# Tuning a nanobody against a bacterial isomerase, swap by swap

The surface this nanobody covered on N-(5'-phosphoribosyl)anthranilate isomerase from Fructilactobacillus lindneri ran from the ends of several helices, across loops bearing aspartates, to neighboring strands. Every structure and binding outcome here was computed by a prediction model rather than measured.

Target sequence: MTKIKICGLQTLADVKKCNAIEPDLVGFVFAKSPRQLNFRMAQALRNQLKSEIISVGVFVNTPIGKIQSLVQADIISQVQYYGKLTNEKINDLHQFDARVIQVVSNESEIKQAADAVMFDKSRGRGLIPDHFNVPQTTKSTYLSGGITTKNVVKAIQETHPDVVDVSSGSETNGEKDFTKMQRLTNLVHKFKEKNNEY

Starting nanobody: QVQLVETGGGLVQAGGSLRLSCAASGNTLSISRMGWYRQAPGKQRELVAAISSAGITYYADSVQGRFTISRDNAKNAVYLQMNSLTPEDTAVYFCNAKDFEDWRSILLDRYWGQGTQVTVSS

The predicted pose of the binder on its target:
Amino acid sequence: MTKIKICGLQTLADVKKCNAIEPDLVGFVFAKSPRQLNFRMAQALRNQLKSEIISVGVFVNTPIGKIQSLVQADIISQVQYYGKLTNEKINDLHQFDARVIQVVSNESEIKQAADAVMFDKSRGRGLIPDHFNVPQTTKSTYLSGGITTKNVVKAIQETHPDVVDVSSGSETNGEKDFTKMQRLTNLVHKFKEKNNEY
Amino acid sequence: QVQLVETGGGLVQAGGSLRLSCAASGNTLSISRMGWYRQAPGKQRELVAAISSAGITYYADSVQGRFTISRDNAKNAVYLQMNSLTPEDTAVYFCNAKDFEDWRSILLDRYWGQGTQVTVSS
């Protein structure tokens, strides 16, 4: 059953919306961006977020020690990582019981120790792609990039991901939009695979 | 599913000690990080201490040096030794555990105990 991650929470208002909607995961961005959080901001948001909602930290080439401090404080339990990873760095994070989502461009980049992989074709522009795909792997898959209320069902049908990740597709004018978030979550949670037995 | 049961709370005089215990039961093969949170009346629940499956510990600044977390992986149990208690430590203490039952489904459930009251009198 595909799950939904709503990424880029910045405010307590965003958390209140997530508590009402109950997506499966949320994302806190620690990389440089308009959505960037620091430790104290993320801690305040986590404290107000329902405990059953999984929090994922998003990092770009971030030193492992800084990531470990966020895991230790129970602010995040999963690590979405852009940049070079080694099996050693991933195993270091596993010592803190964090799960690592490696963002990759292709199958050859996938590290053996990674718990999941993410593929993002949108290049951050929010364009609706002609079709979706993910790398061939036995690992858990996260699909990101250009996902909206209009294409999320097609994205799931074409790629059968474990998680769909939505950031800008859940927003209006750069702010989290409750109606879009609710619609996206409903579409993902109500999704039924076509029952074709071949 | 995992069920958590806390024991060891109660009333203690300032400067005293208590030992909290929490045992996990049910399907416990996937339990990873365990810890203790507390919530005082009118305050937000806060992380007190946590311990990874590998034994790596974390303590909130307010309890560092006074509290010691430990675990017994064979029993799926976590313990909190609480020394030099002050009235500010008065709270309901909750055991917490994370479950890595099925990494493909990414269902990282957090399990909570019912809580145990710790009251520190002056």

Numbering is sequential along each chain, not by an antibody scheme. Target residues are marked as such, and all others belong to the nanobody. Each mutant was compared with the parent sequence, meaning the best design up to that point.

## 1. R33Y, F100E

R33Y and F100E, placed in the parent sequence, seemed highly unfavorable to predicted binding. In CDR1, R33 had formed a salt bridge with target D74 and hydrogen bonds to the backbone of target V71 and Q72. In CDR3, F100 had rested against target D97 and R99. The mutant could not be placed reliably, but removing a positive charge and adding a negative one probably suited these aspartates poorly.

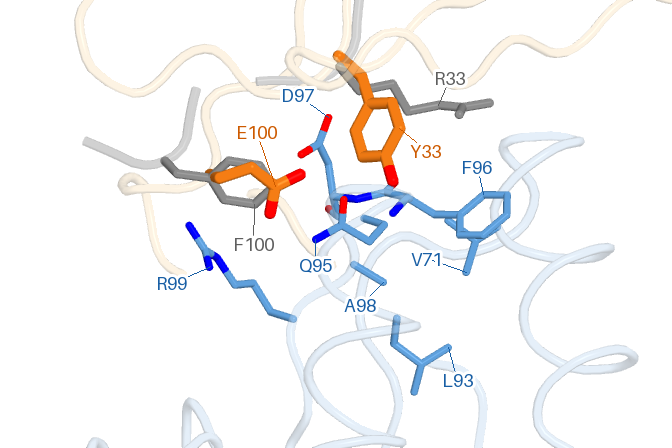
R33Y and F100E are laid onto the parent's pose, with old side chains gray, new ones orange and target residues, including V71, D97 and R99, blue. These views use one predicted model apiece and draw its polar contacts as dashes; the text counts only contacts that most of the models share.

## 2. S53R, F100S

With S53R and F100S, predicted binding weakened sharply. In CDR2, R53 kept the backbone hydrogen bond to target D97 but lost the one from serine's hydroxyl. S100 hydrogen-bonded to target R99 but gave up the ring's packing. Either loss could have mattered.

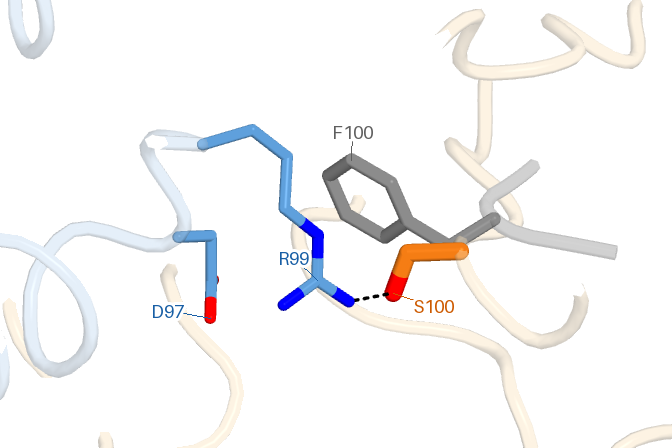
F100S is shown beside target D97 and R99.

## 3. K98H, R104Y, L107Y, R110N

The K98H, R104Y, L107Y and R110N mutant was expected to bind less avidly than the parent sequence. Among these CDR3 swaps, Y107 gained packing against target K3 and I54, but the salt bridges from K98 and R110 to target D74 both disappeared. The lost charge pairing plausibly outweighed the gain.

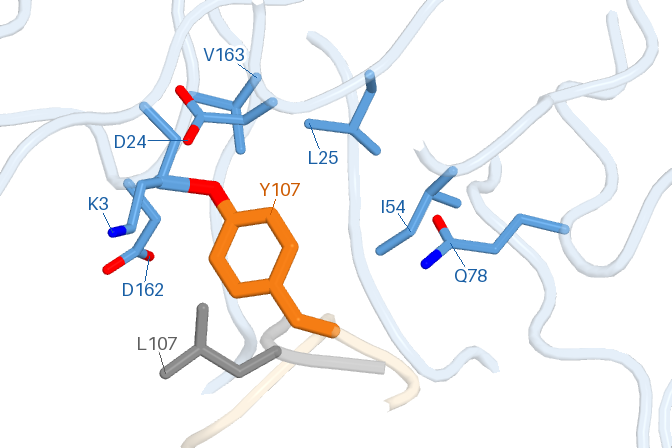
L107Y is shown among target K3, L25 and I54.

## 4. R33I, N96D

Honestly, the R33I and N96D mutant looked like a step backward in the prediction. Of arginine's contacts, I33 retained only the backbone hydrogen bond to target D97. In CDR3, D96 brought a negative charge close to target D74, probably adding repulsion just where a salt bridge had gone.

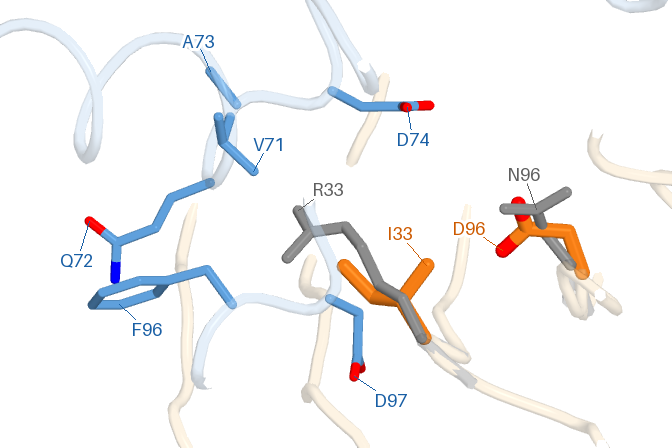
R33I and N96D are shown with target Q72, D74 and D97.

## 5. S32Y, T57F, Y58F

By the model's reckoning, the S32Y, T57F and Y58F mutant was a weaker binder than the parent sequence. Y32 lost serine's contact with target D97, and neighboring R33 lost its backbone hydrogen bond there, suggesting that bulk disturbed CDR1. In CDR2, F57 only grazed target Q72, like threonine before it, while F58 preserved the packing against target Q72 and A73.

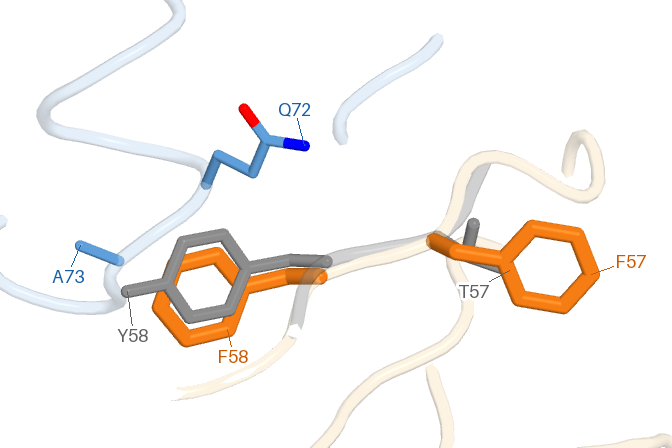
Y58F and T57F are shown beside target Q72 and A73.

## 6. F100W, L107I

Against this target, the F100W and L107I mutant was a better predicted binder and became the parent sequence. W100 kept the packing against target R99, reached target S77 and Q78, and hydrogen-bonded to the backbone of target D97. Tryptophan offers a larger ring and an NH donor that phenylalanine lacks. However, I107 also settled against target K3, which leucine had only brushed, so either swap may have helped.

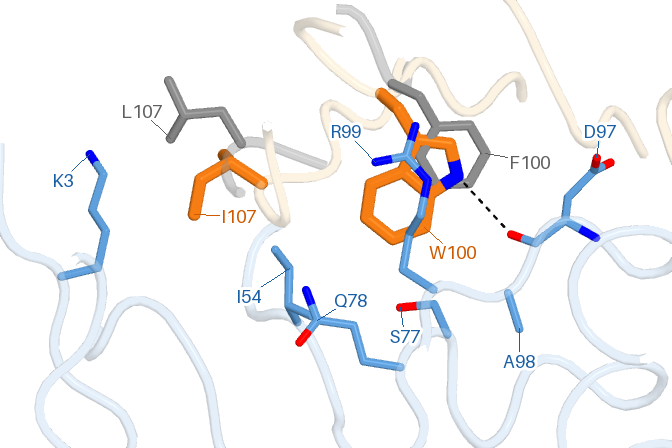
F100W and L107I are shown with target K3, Q78, D97 and R99.

## 7. S32D, R33L, S105A, I107S

Putting S32D, R33L, S105A and I107S into the parent sequence seemed very damaging to modelled binding. No dependable pose emerged. Still, leucine could not replace R33's salt bridge, D32 put an acid where serine had touched target D97, and S107 offered less surface for target K3.

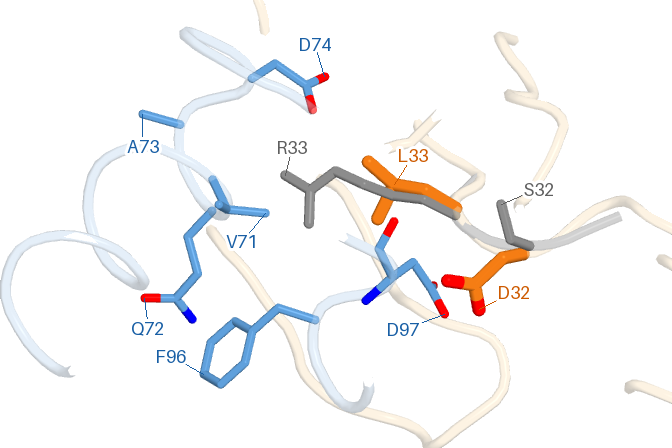
R33L and S32D are laid onto the parent's pose near target D74 and D97.

## 8. S32G, Y58F, E101G, D109Y

With S32G, Y58F, E101G and D109Y, predicted binding improved, and all four swaps were carried forward. The contacts did not explain why. G32 scarcely reached target D97, F58 packed as tyrosine had, and positions 101 and 109 made no lasting contact before or after. Shedding two acids may have helped against an aspartate-bearing surface.

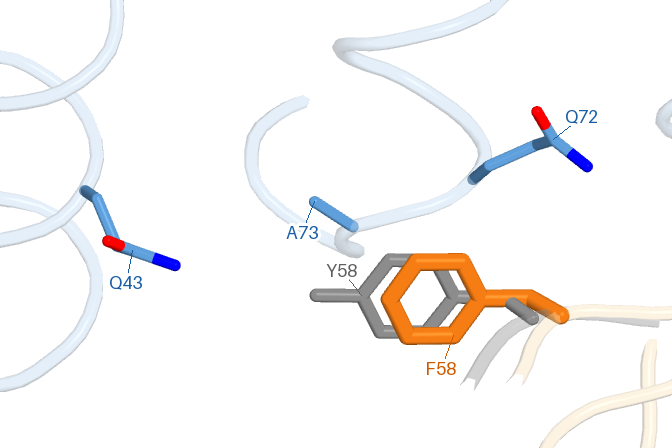
Y58F is shown with target Q43, Q72 and A73.

## 9. I56F, W103P, I106V

The I56F, W103P and I106V mutant was expected to bind more avidly than the parent sequence, and replaced it. F56 lay against target Q95 and F96, as isoleucine had, and position 103 stayed marginal. V106 kept the backbone hydrogen bond to target Q78 and the packing against target V163, while trading target Y142 for target L25. W100 also picked up target H94 and D97, so CDR3 may have seated better, though no swap was isolated.

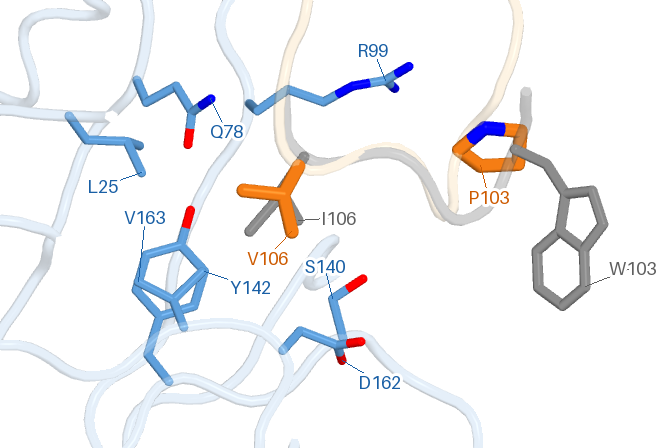
I106V and W103P are shown with target L25, Q78, R99 and V163.

## 10. S52E, F58L, R104T

Frankly, the S52E, F58L and R104T mutant looked like a big step backward in the model, with no trustworthy pose. S52 had hydrogen-bonded to the backbone of target Q95, which a charged glutamate side chain cannot do. L58 also removed the ring that had covered target Q72 and A73. R104 had held target S140 through its backbone, leaving that swap harder to judge.

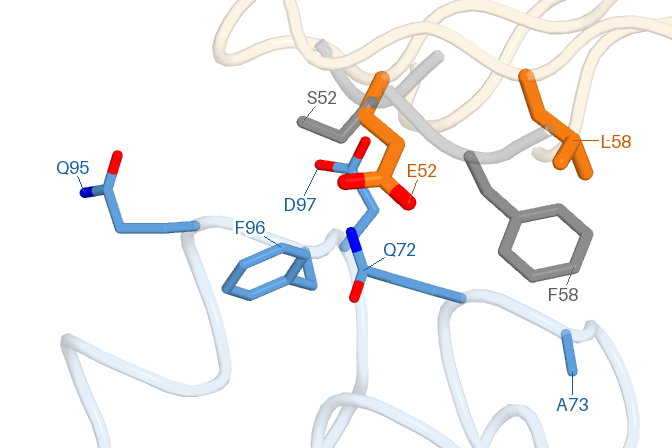
S52E and F58L are shown with target Q72, A73, Q95 and F96.

## 11. S52R, F56H

By the model's estimate, the S52R and F56H mutant bound more weakly than the parent sequence. H56 kept the packing against target Q95 and F96. R52 reached target D74 and the backbone of target V71, Q72 and F96, but R33 lost its hold on target Q72. The two arginines apparently competed for one site.

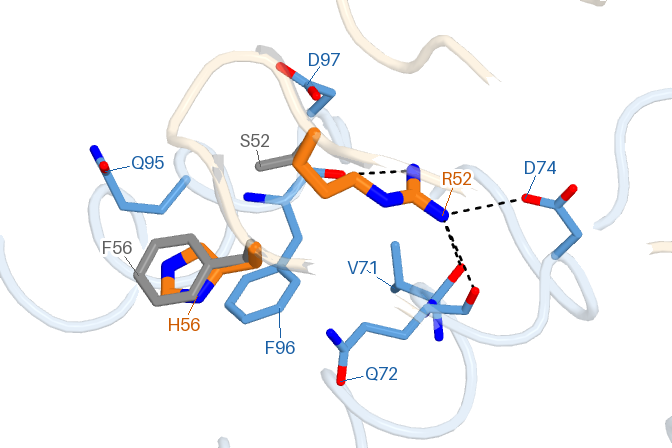
S52R and F56H are shown with target Q72, D74, Q95 and F96.

## 12. R33L, S52F, S53K, L108M

For this target, the R33L, S52F, S53K and L108M mutant was a far worse predicted binder. L33 touched target D74 without pairing its charge, and K53 lost serine's hydrogen bonds to target D97. F52 added packing and M108 shifted from target R99 to target I54, but nonpolar contact seemingly could not replace the polar network.

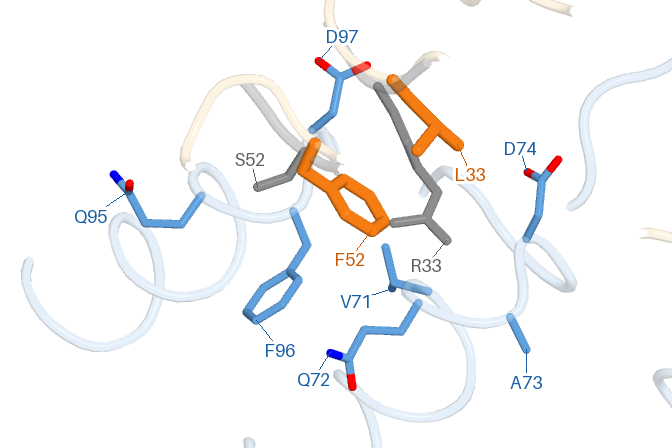
R33L and S52F are shown with target D74, F96 and D97.

## 13. R33P, F56I, T57P, R104S

In the parent sequence, R33P, F56I, T57P and R104S appeared unfavorable to computed binding. P33 merely rested against target D97, without arginine's salt bridge or hydrogen bonds. P57 lost the backbone hydrogen bond to target Q72, consistent with proline lacking an amide hydrogen. I56 and S104 preserved their predecessors' contacts.

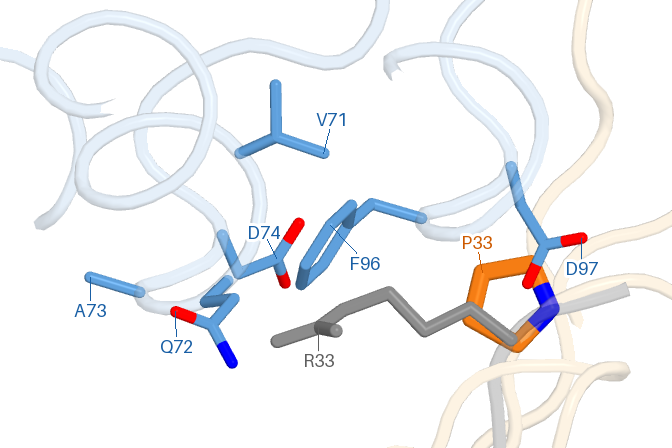
R33P is shown with target Q72, D74 and D97.

## 14. R33N, S52R, I107F

With R33N, S52R and I107F, modelled binding fell steeply, and the pose was too uncertain to read. Asparagine lacks the reach and charge R33 had used at target D74, and R52 did not rescue the mutant. F107 may also have crowded target K3, L25 and I54, where isoleucine had fitted.

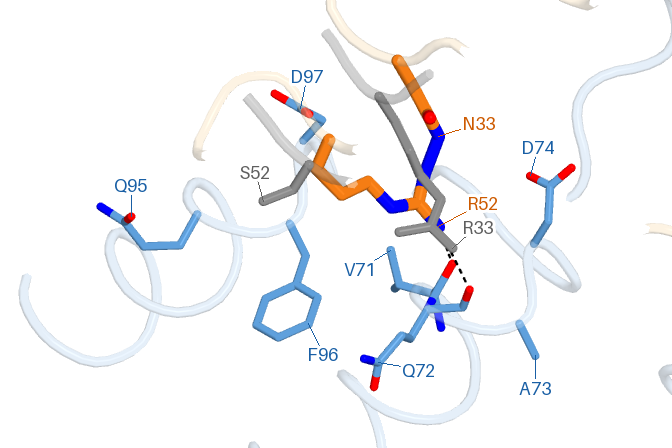
S52R and R33N are shown with target Q72, D74 and F96.

## 15. F56V, R110Y

The F56V and R110Y mutant was predicted to bind about as well as the parent sequence, which was retained. V56 still lay against target Q95 and F96, while Y110 exchanged the salt bridge to target D74 for packing against target S51. That bridge seemed dispensable, perhaps because R33 and K98 already paired with the aspartate.

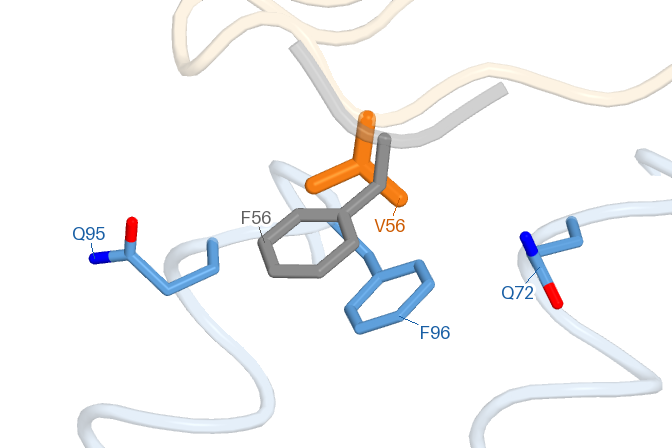
F56V is shown with target Q72, Q95 and F96.

## 16. R33P, R104S

Honestly, the R33P and R104S mutant looked like a setback for predicted binding. P33 again lost the links to target Q72 and D74, and this time S104 hardly met target S140. The pair was therefore costly even without the other swaps of mutant 13.

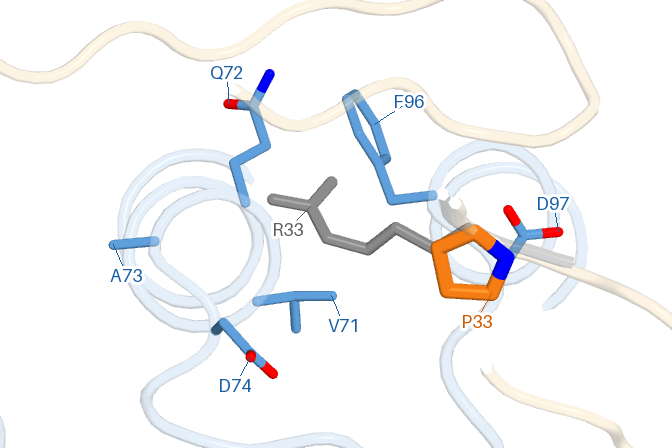
R33P is shown beside target V71, Q72, D74 and D97.

## The final design and what this target wants

Mutant 9 was the overall best, with a confidently modelled interface and far better predicted binding than the start. It carried S32G, I56F, Y58F, F100W, E101G, W103P, I106V, L107I and D109Y.

Final sequence: QVQLVETGGGLVQAGGSLRLSCAASGNTLSIGRMGWYRQAPGKQRELVAAISSAGFTFYADSVQGRFTISRDNAKNAVYLQMNSLTPEDTAVYFCNAKDWGDPRSVILYRYWGQGTQVTVSS

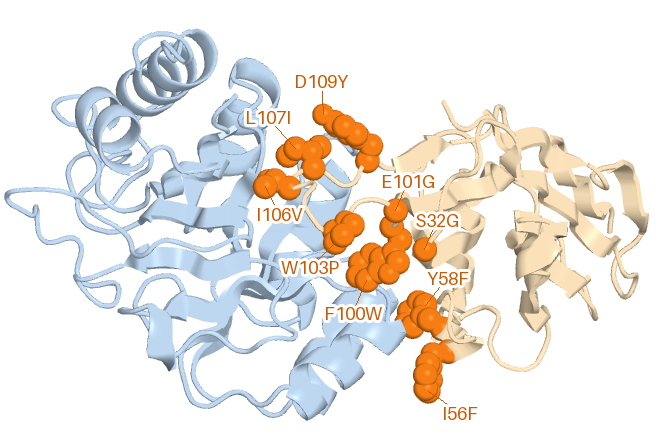
The final complex is shown with the target pale blue, the nanobody pale orange and the changed side chains as orange spheres.

The predictions favored a polar core: R33, K98 and framework Y37 around target D74, with serines at 52 and 53 hydrogen-bonding to target Q95 and D97. Every mutant that replaced R33, S52 or S53 fared worse, although each carried other swaps too.

Around that core, they favored tryptophan at 100 against target D97 and R99, an aromatic ring at 58 over target Q72 and A73, and branched hydrophobic residues at 106 and 107 against target L25, I54 and V163. Positions 56 and 110 looked more forgiving. On these predictions, avoid giving up R33, putting bulk at 32, 52 or 53, or adding acids near the target's aspartates.